# Design review: a minibinder against a bacterial DUF86 domain-containing protein

The target is a bacterial DUF86 domain-containing protein: MDQVILAEKLESLRRCVQRIEDKTPKDIGSLVRDIDLQDILVVNLTRAVQISIDIGSHIISSANQPMPQTMGDVFTKLQELGAISLDTSERLKKAVGFRNIAVHNYEVINWEIVYAICRNSLRDFRQFAQEICRYAVL

The starting binder is: QEMLELVSKIRKLVKIQPRPAKGLLEDLFLPDLPDDKKPRAEELFKKLNAAKTDEEIIAAAKEVLDFVEEVAKEMQ

The predicted pose of the binder on its target:
Amino acid sequence: MDQVILAEKLESLRRCVQRIEDKTPKDIGSLVRDIDLQDILVVNLTRAVQISIDIGSHIISSANQPMPQTMGDVFTKLQELGAISLDTSERLKKAVGFRNIAVHNYEVINWEIVYAICRNSLRDFRQFAQEICRYAVL
Amino acid sequence: QEMLELVSKIRKLVKIQPRPAKGLLEDLFLPDLPDDKKPRAEELFKKLNAAKTDEEIIAAAKEVLDFVEEVAKEMQ
Repeated sequence: MDQVILAEKLESLRRCVQRIEDKTPKDIGSLVRDIDLQDILVVNLTRAVQISIDIGSHIISSANQPMPQTMGDVFTKLQELGAISLDTSERLKKAVGFRNIAVHNYEVINWEIVYAICRNSLRDFRQFAQEICRYAVL
Repeated sequence: QEMLELVSKIRKLVKIQPRPAKGLLEDLFLPDLPDDKKPRAEELFKKLNAAKTDEEIIAAAKEVLDFVEEVAKEMQ
């Protein structure tokens, strides 16, 4: 993977995660009552998932491997290549599931689940970044 | 170990792309440091975050990475 592109995508991922962390309110009631916060958190969480997939897709292409058919299969393939751990793969596949709901079925989003992700699962993106750096930085 | 390998990789990335890499160091390393080492690391991250030129970033990042490497070797 091009090292300039890698650094830029990792920083973009960090900024999305930081934005979520900065905007996540202390209680879920604040999130449920504030449509602007809902939009900020969903946009940045969706973007974080997409950037992670973009990084993974570039690595798979650079390894001359067939592109997976689904976004979740990108993380499975990265794990099979040794780029990320099984635990990281499984955690980020769950984030893909959320992203698919947010993109296709916004009105059925469960804000308790979003709040839990924003409070408890942002470290999954940090772990992904660490593993990608160890694997892909030349 | 994994932290030492990550330090080696980030040294390379900082030299190639100092500005994007500048923001990554705290996120990548601070959570994994022992609690008694975090105050010193936070001082070094504050200096790095204030760095503006590529040369300042590279120098400040080297201080962070030297410290993290020292801590990682002590953890072995």

All structures and effects on binding described here are computed predictions, and none has been tested in an experiment.

## The second helix and the scaffold

The first step changes binder Pro20 to His. This proline, in the second helix, rests against target Ala7, Glu8 and Glu11. In a word, the predicted result is worse, and by a wide margin. The variant has no reliable placement on the target. A compact proline ring probably fits this close approach and helps shape the start of the helix in a way that histidine cannot.

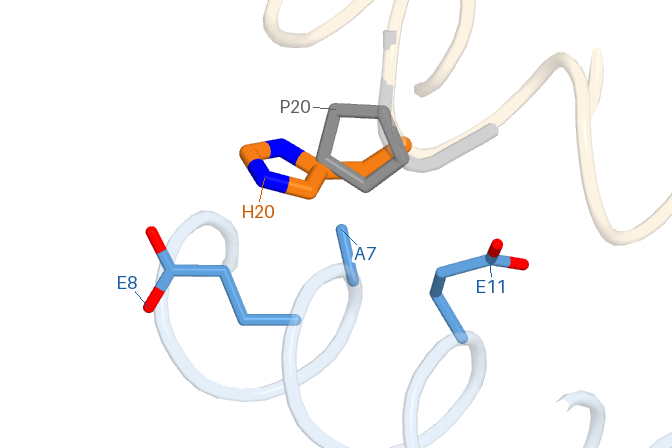
Pro20 to His is overlaid on the earlier pose, with the old side chain gray, the new one orange, and target Ala7, Glu8 and Glu11 blue. Dashes in these pictures mark polar contacts in a single prediction; a bond that most other predictions lack is treated as absent in the text.

The next step changes binder Phe67 to Tyr, at a fourth-helix position with no sustained target contact. There is reason to expect that this makes binding stronger, and Tyr67 enters the running best. The tyrosine has no sustained contact either, so the interface does not explain the gain.

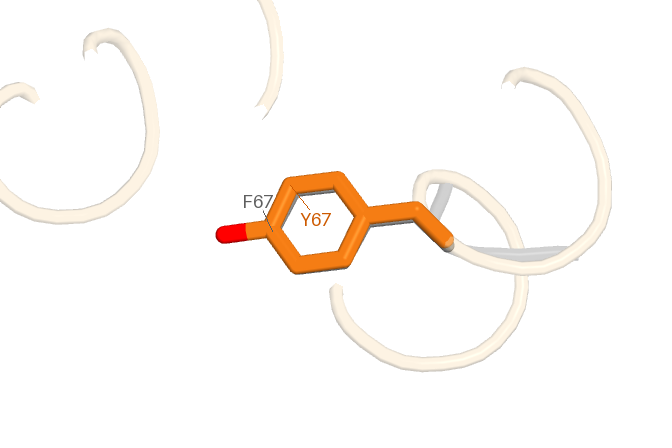
Phe67 to Tyr is shown with no target residue near enough to draw.

Binder Gly23 to Lys adds a long, charged side chain where the backbone hydrogen-bonds to target Arg14. For this variant, predicted association is strongly disfavored relative to the running best. No dependable bound arrangement emerges. The likely reason is that a backbone lying so close to the target leaves little room for a long side chain.

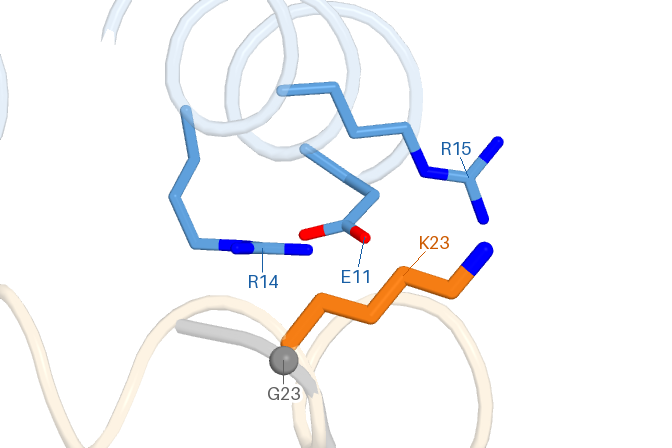
Gly23 to Lys is overlaid on the earlier pose beside target Glu11, Arg14 and Arg15.

## The first helix and the target's C-terminal end

Binder Ile10 to Met replaces a branched side chain that touches target Cys133. The one-word prediction is better, and Met10 joins Tyr67 in the running best. Methionine meets the same cysteine. With the partner unchanged, the gain may come from a flexible, unbranched chain settling more comfortably against it.

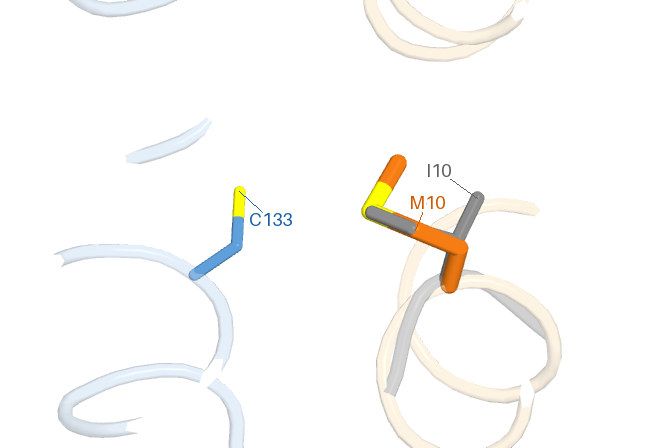
Ile10 to Met is shown with target Cys133.

Binder Leu6 to Asn puts a polar amide where leucine lies against target Gln130 and Arg134. Binding is expected to be much weaker, and Leu6 stays. The binder shifts: Asn6 and Lys9 now touch target Leu138, Pro20 reaches target Val4, and Leu24 reaches target Ala7. Binder Glu2 and Glu5 both lose target Arg134, including the salt bridge from Glu2. Leucine probably holds this helix in register by covering the nonpolar stems of its polar partners.

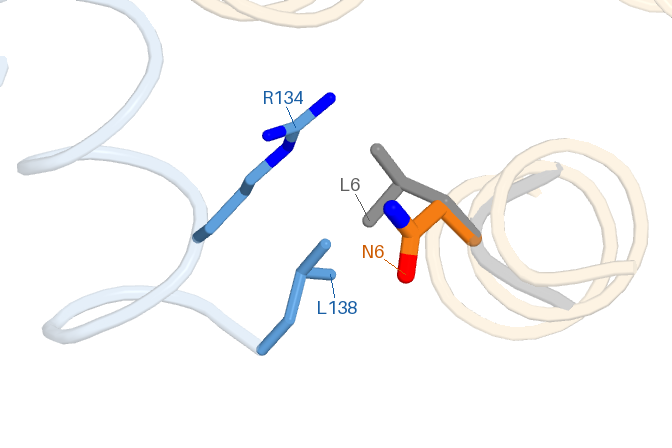
Leu6 to Asn is shown near target Arg134 and Leu138, with the old binder overlaid on the new pose.

Binder Glu2 to Trp replaces a residue that leans on target Arg134 and forms a salt bridge with it. Modeled association is heavily disfavored relative to the running best. The variant cannot be placed with confidence, so its contacts are unknown. One possibility is that the bulky, rigid indole is hard to accommodate at this end of the helix.

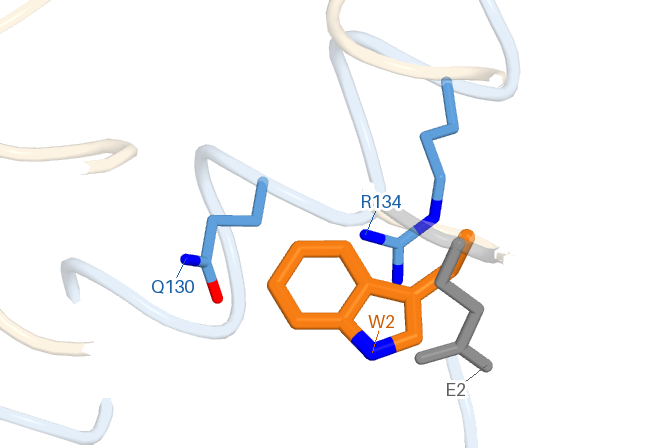
Glu2 to Trp is overlaid on the earlier pose beside target Gln130 and Arg134.

## Along the target's N-terminal helix

Binder Leu24 to His alters a side chain nestled against target Leu10, Glu11 and Arg14. Summed up briefly, the prediction is far worse, and Leu24 is kept. No trustworthy complex results. The target's leucine and the carbon stems of its charged neighbors likely form a greasy surface that suits a polar ring poorly.

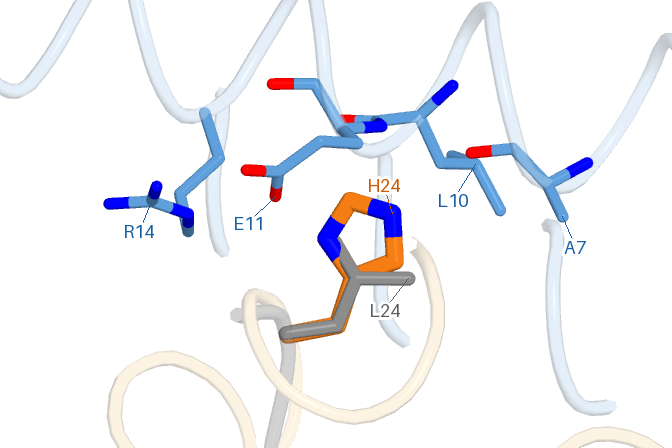
Leu24 to His is overlaid on the earlier pose among target Ala7, Leu10, Glu11 and Arg14.

Binder Gly23 to Gln places a neutral side chain at the backbone hydrogen bond to target Arg14. There is reason to expect much weaker binding, so glycine remains. As with lysine, the binder finds no convincing position. That charged and neutral replacements fare alike points to crowding as the problem, although smaller residues are untested.

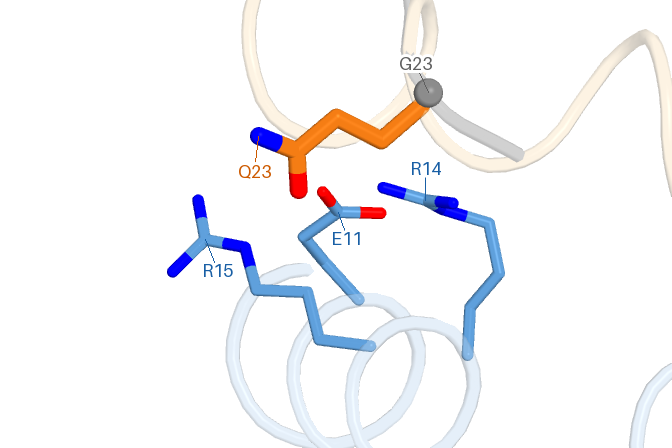
Gly23 to Gln is overlaid on the earlier pose beside target Glu11, Arg14 and Arg15.

Binder Leu13 to Met changes a first-helix residue that spans target Ala7 and Val137. Predicted association is on par with the running best, which keeps leucine. Methionine holds on to target Ala7 but loses Val137. Its similar size and nonpolar character may be enough to make the exchange even.

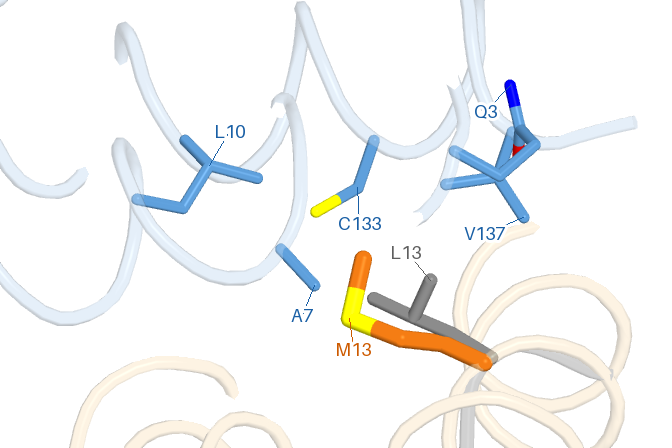
Binder Leu13 to Met is shown with target Gln3, Ala7, Leu10, Cys133 and Val137.

Binder Gln17 to Ile falls in the loop between the first two helices, where glutamine touches target Val4 and Ala7. The computed verdict is much worse, and the mutation is set aside. Although those partners are nonpolar, the more hydrophobic variant has no well-defined binding mode. Isoleucine branches close to the backbone and may disturb the shape of the loop.

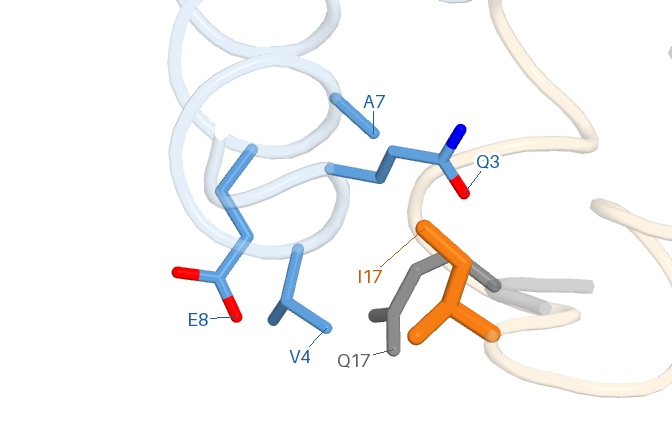
Gln17 to Ile is shown with target Gln3, Val4, Ala7 and Glu8.

## Between the target's helices

Binder Asp27 to Trp swaps a small acid for a large aromatic residue. In the running best, the aspartate lies against target Arg14 and Arg126. Binding is expected to be stronger, and Trp27 is carried forward with Met10 and Tyr67. Tryptophan keeps both partners and also reaches target Leu13, Val17, Phe125 and Ala129. The indole appears to fill a hydrophobic groove between the target's helices, flanked by the arginines, that aspartate is too short and polar to use.

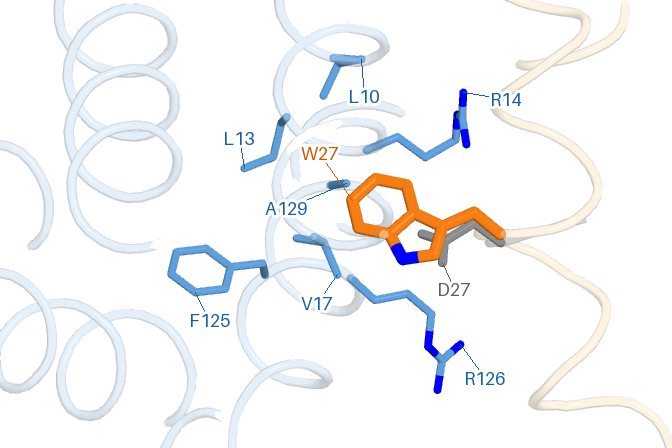
Asp27 to Trp is shown with target Leu10, Leu13, Arg14, Val17, Phe125, Arg126 and Ala129.

## Around the target's C-terminal helix and tail

Binder Glu2 to Asp shortens the acid that forms a salt bridge with target Arg134. For this variant, modeled association matches the running best, and Glu2 stays. Aspartate still touches the arginine but loses the salt bridge, which suggests that the ion pair contributes little.

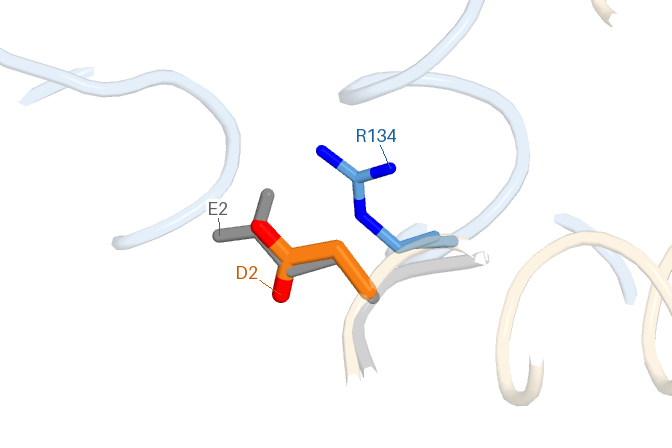
Glu2 to Asp is shown with target Arg134.

Binder Asp32 to Thr removes a second-helix carboxylate that forms a salt bridge with target Arg126 and a hydrogen bond with target Gln130. In a word, the prediction is neutral, and Asp32 is retained. Threonine makes neither bond and only grazes target Gln130. Water competes for exposed polar groups, which may be why these bonds are so cheap to lose.

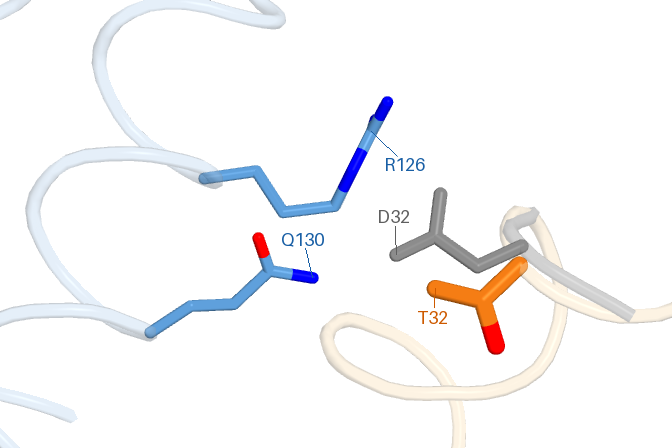
Asp32 to Thr is shown with target Arg126 and Gln130.

Binder Lys9 to Ile replaces a side chain that runs along target Cys133, Arg134 and Val137 and hydrogen-bonds to the backbone of that valine. There is reason to expect weaker binding, so lysine stays. Isoleucine touches the same residues but cannot make the hydrogen bond. Binder Lys12 gains contact with target Leu138, while binder Leu6, Met10 and Ile16 lose target Arg134, Cys133 and Gln3, respectively. Lysine's reach and polar tip probably help seat the whole first helix.

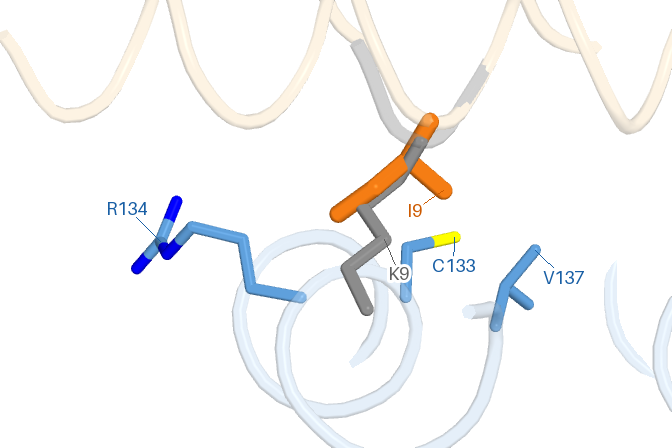
Lys9 to Ile is shown with target Cys133, Arg134 and Val137.

Binder Glu2 to Lys reverses the charge that pairs with target Arg134. Computed association is level with the running best, which is unchanged. Lysine still lies against the arginine, despite bringing like charges together. Taken with the aspartate result, this suggests that tryptophan's trouble here comes from its bulk or hydrophobicity and not from the lost charge.

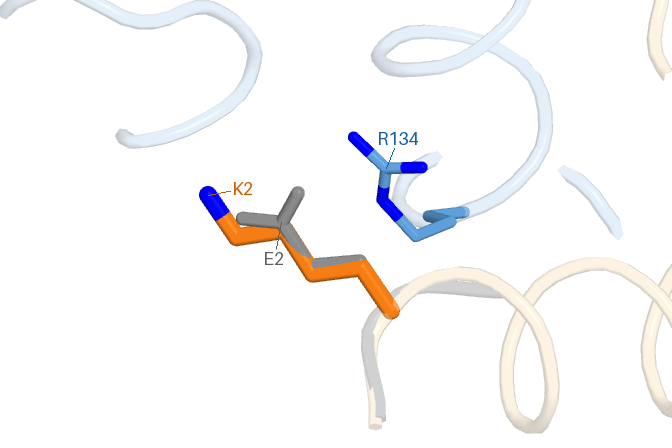
Glu2 to Lys is shown with target Arg134.

Binder Leu13 to Ile moves the branch point of the side chain between target Ala7 and Val137. The predicted effect is best called neutral, and leucine remains. Isoleucine keeps both contacts. Nearby, binder Lys12 settles against target Val137 and Leu138 and hydrogen-bonds to the latter's backbone, while binder Ile16 loses target Gln3. These changes may offset one another.

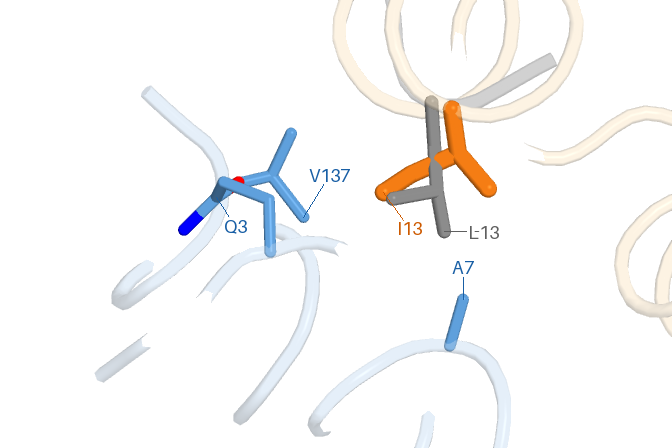
Binder Leu13 to Ile is shown with target Gln3, Ala7 and Val137.

Binder Lys12 to Val shortens a residue that only brushes target Val137 and Leu138 in the running best. Binding is expected to be neither stronger nor weaker, and the mutation is not kept. Valine rests against target Val137, but a small contact at the edge of the interface probably adds little.

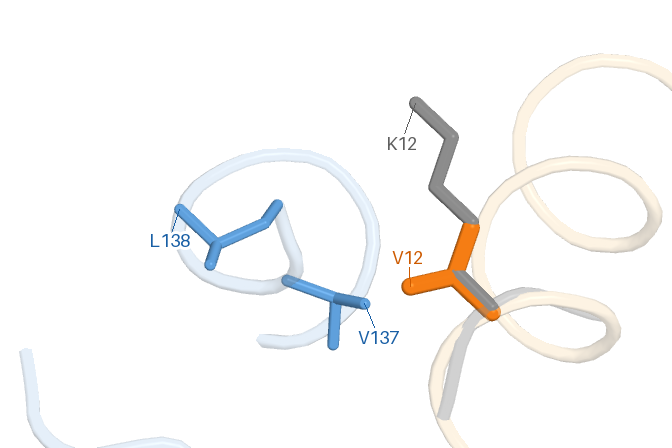
Lys12 to Val is shown with target Val137 and Leu138.

Binder Pro31 to Trp enlarges a second-helix residue that touches target Arg126. For the binder carrying it, predicted association is on par with the running best, so Pro31 stays. Tryptophan meets the same arginine and nothing more. Unlike Trp27, it seems to have no groove within reach.

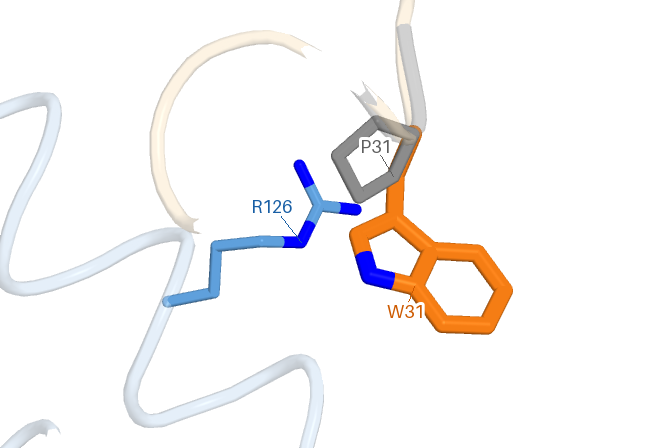
Pro31 to Trp is shown with target Arg126.

## The interface as a whole

The best design of the series carries Ile10 to Met, Asp27 to Trp and Phe67 to Tyr. It is predicted to bind far better than the starting binder, and its interface is modeled with confidence.

Its sequence is: QEMLELVSKMRKLVKIQPRPAKGLLEWLFLPDLPDDKKPRAEELFKKLNAAKTDEEIIAAAKEVLDYVEEVAKEMQ

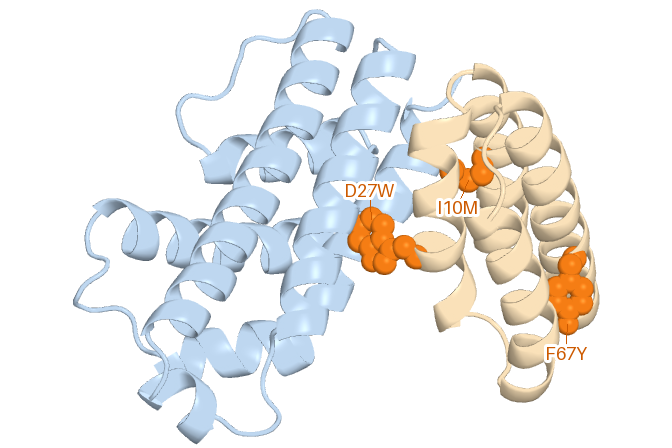
The whole complex is shown with the target pale blue, the binder pale orange, and binder Met10, Trp27 and Tyr67 as orange spheres.

The predictions favor a binder that lays nonpolar side chains across the target's N-terminal and C-terminal helices. On the binder's second helix, that means a large aromatic residue at position 27, reaching toward target Val17 and Phe125, and leucine at 24. Pro20 and Gly23 are best left compact, and the preceding loop prefers Gln17 to isoleucine. Binder Leu28 touches target Ala129 and Gln130, but its importance is untested.

On the first helix, the predictions favor leucine at 6, methionine at 10 against target Cys133, and lysine at 9 to reach the backbone of target Val137. Binder position 13 accepts leucine, isoleucine or methionine. Away from the interface, Tyr67 is preferred for reasons the contacts do not reveal.

Binder positions 2, 12, 31 and 32 allow some variation, and the salt bridges from 2 and 32 each appear dispensable. The changes to avoid, according to the models, are long side chains at 23, histidine at 20, polar replacements for the leucines at 6 and 24, and tryptophan at 2. Added bulk looks most useful where the target offers a nonpolar groove to receive it.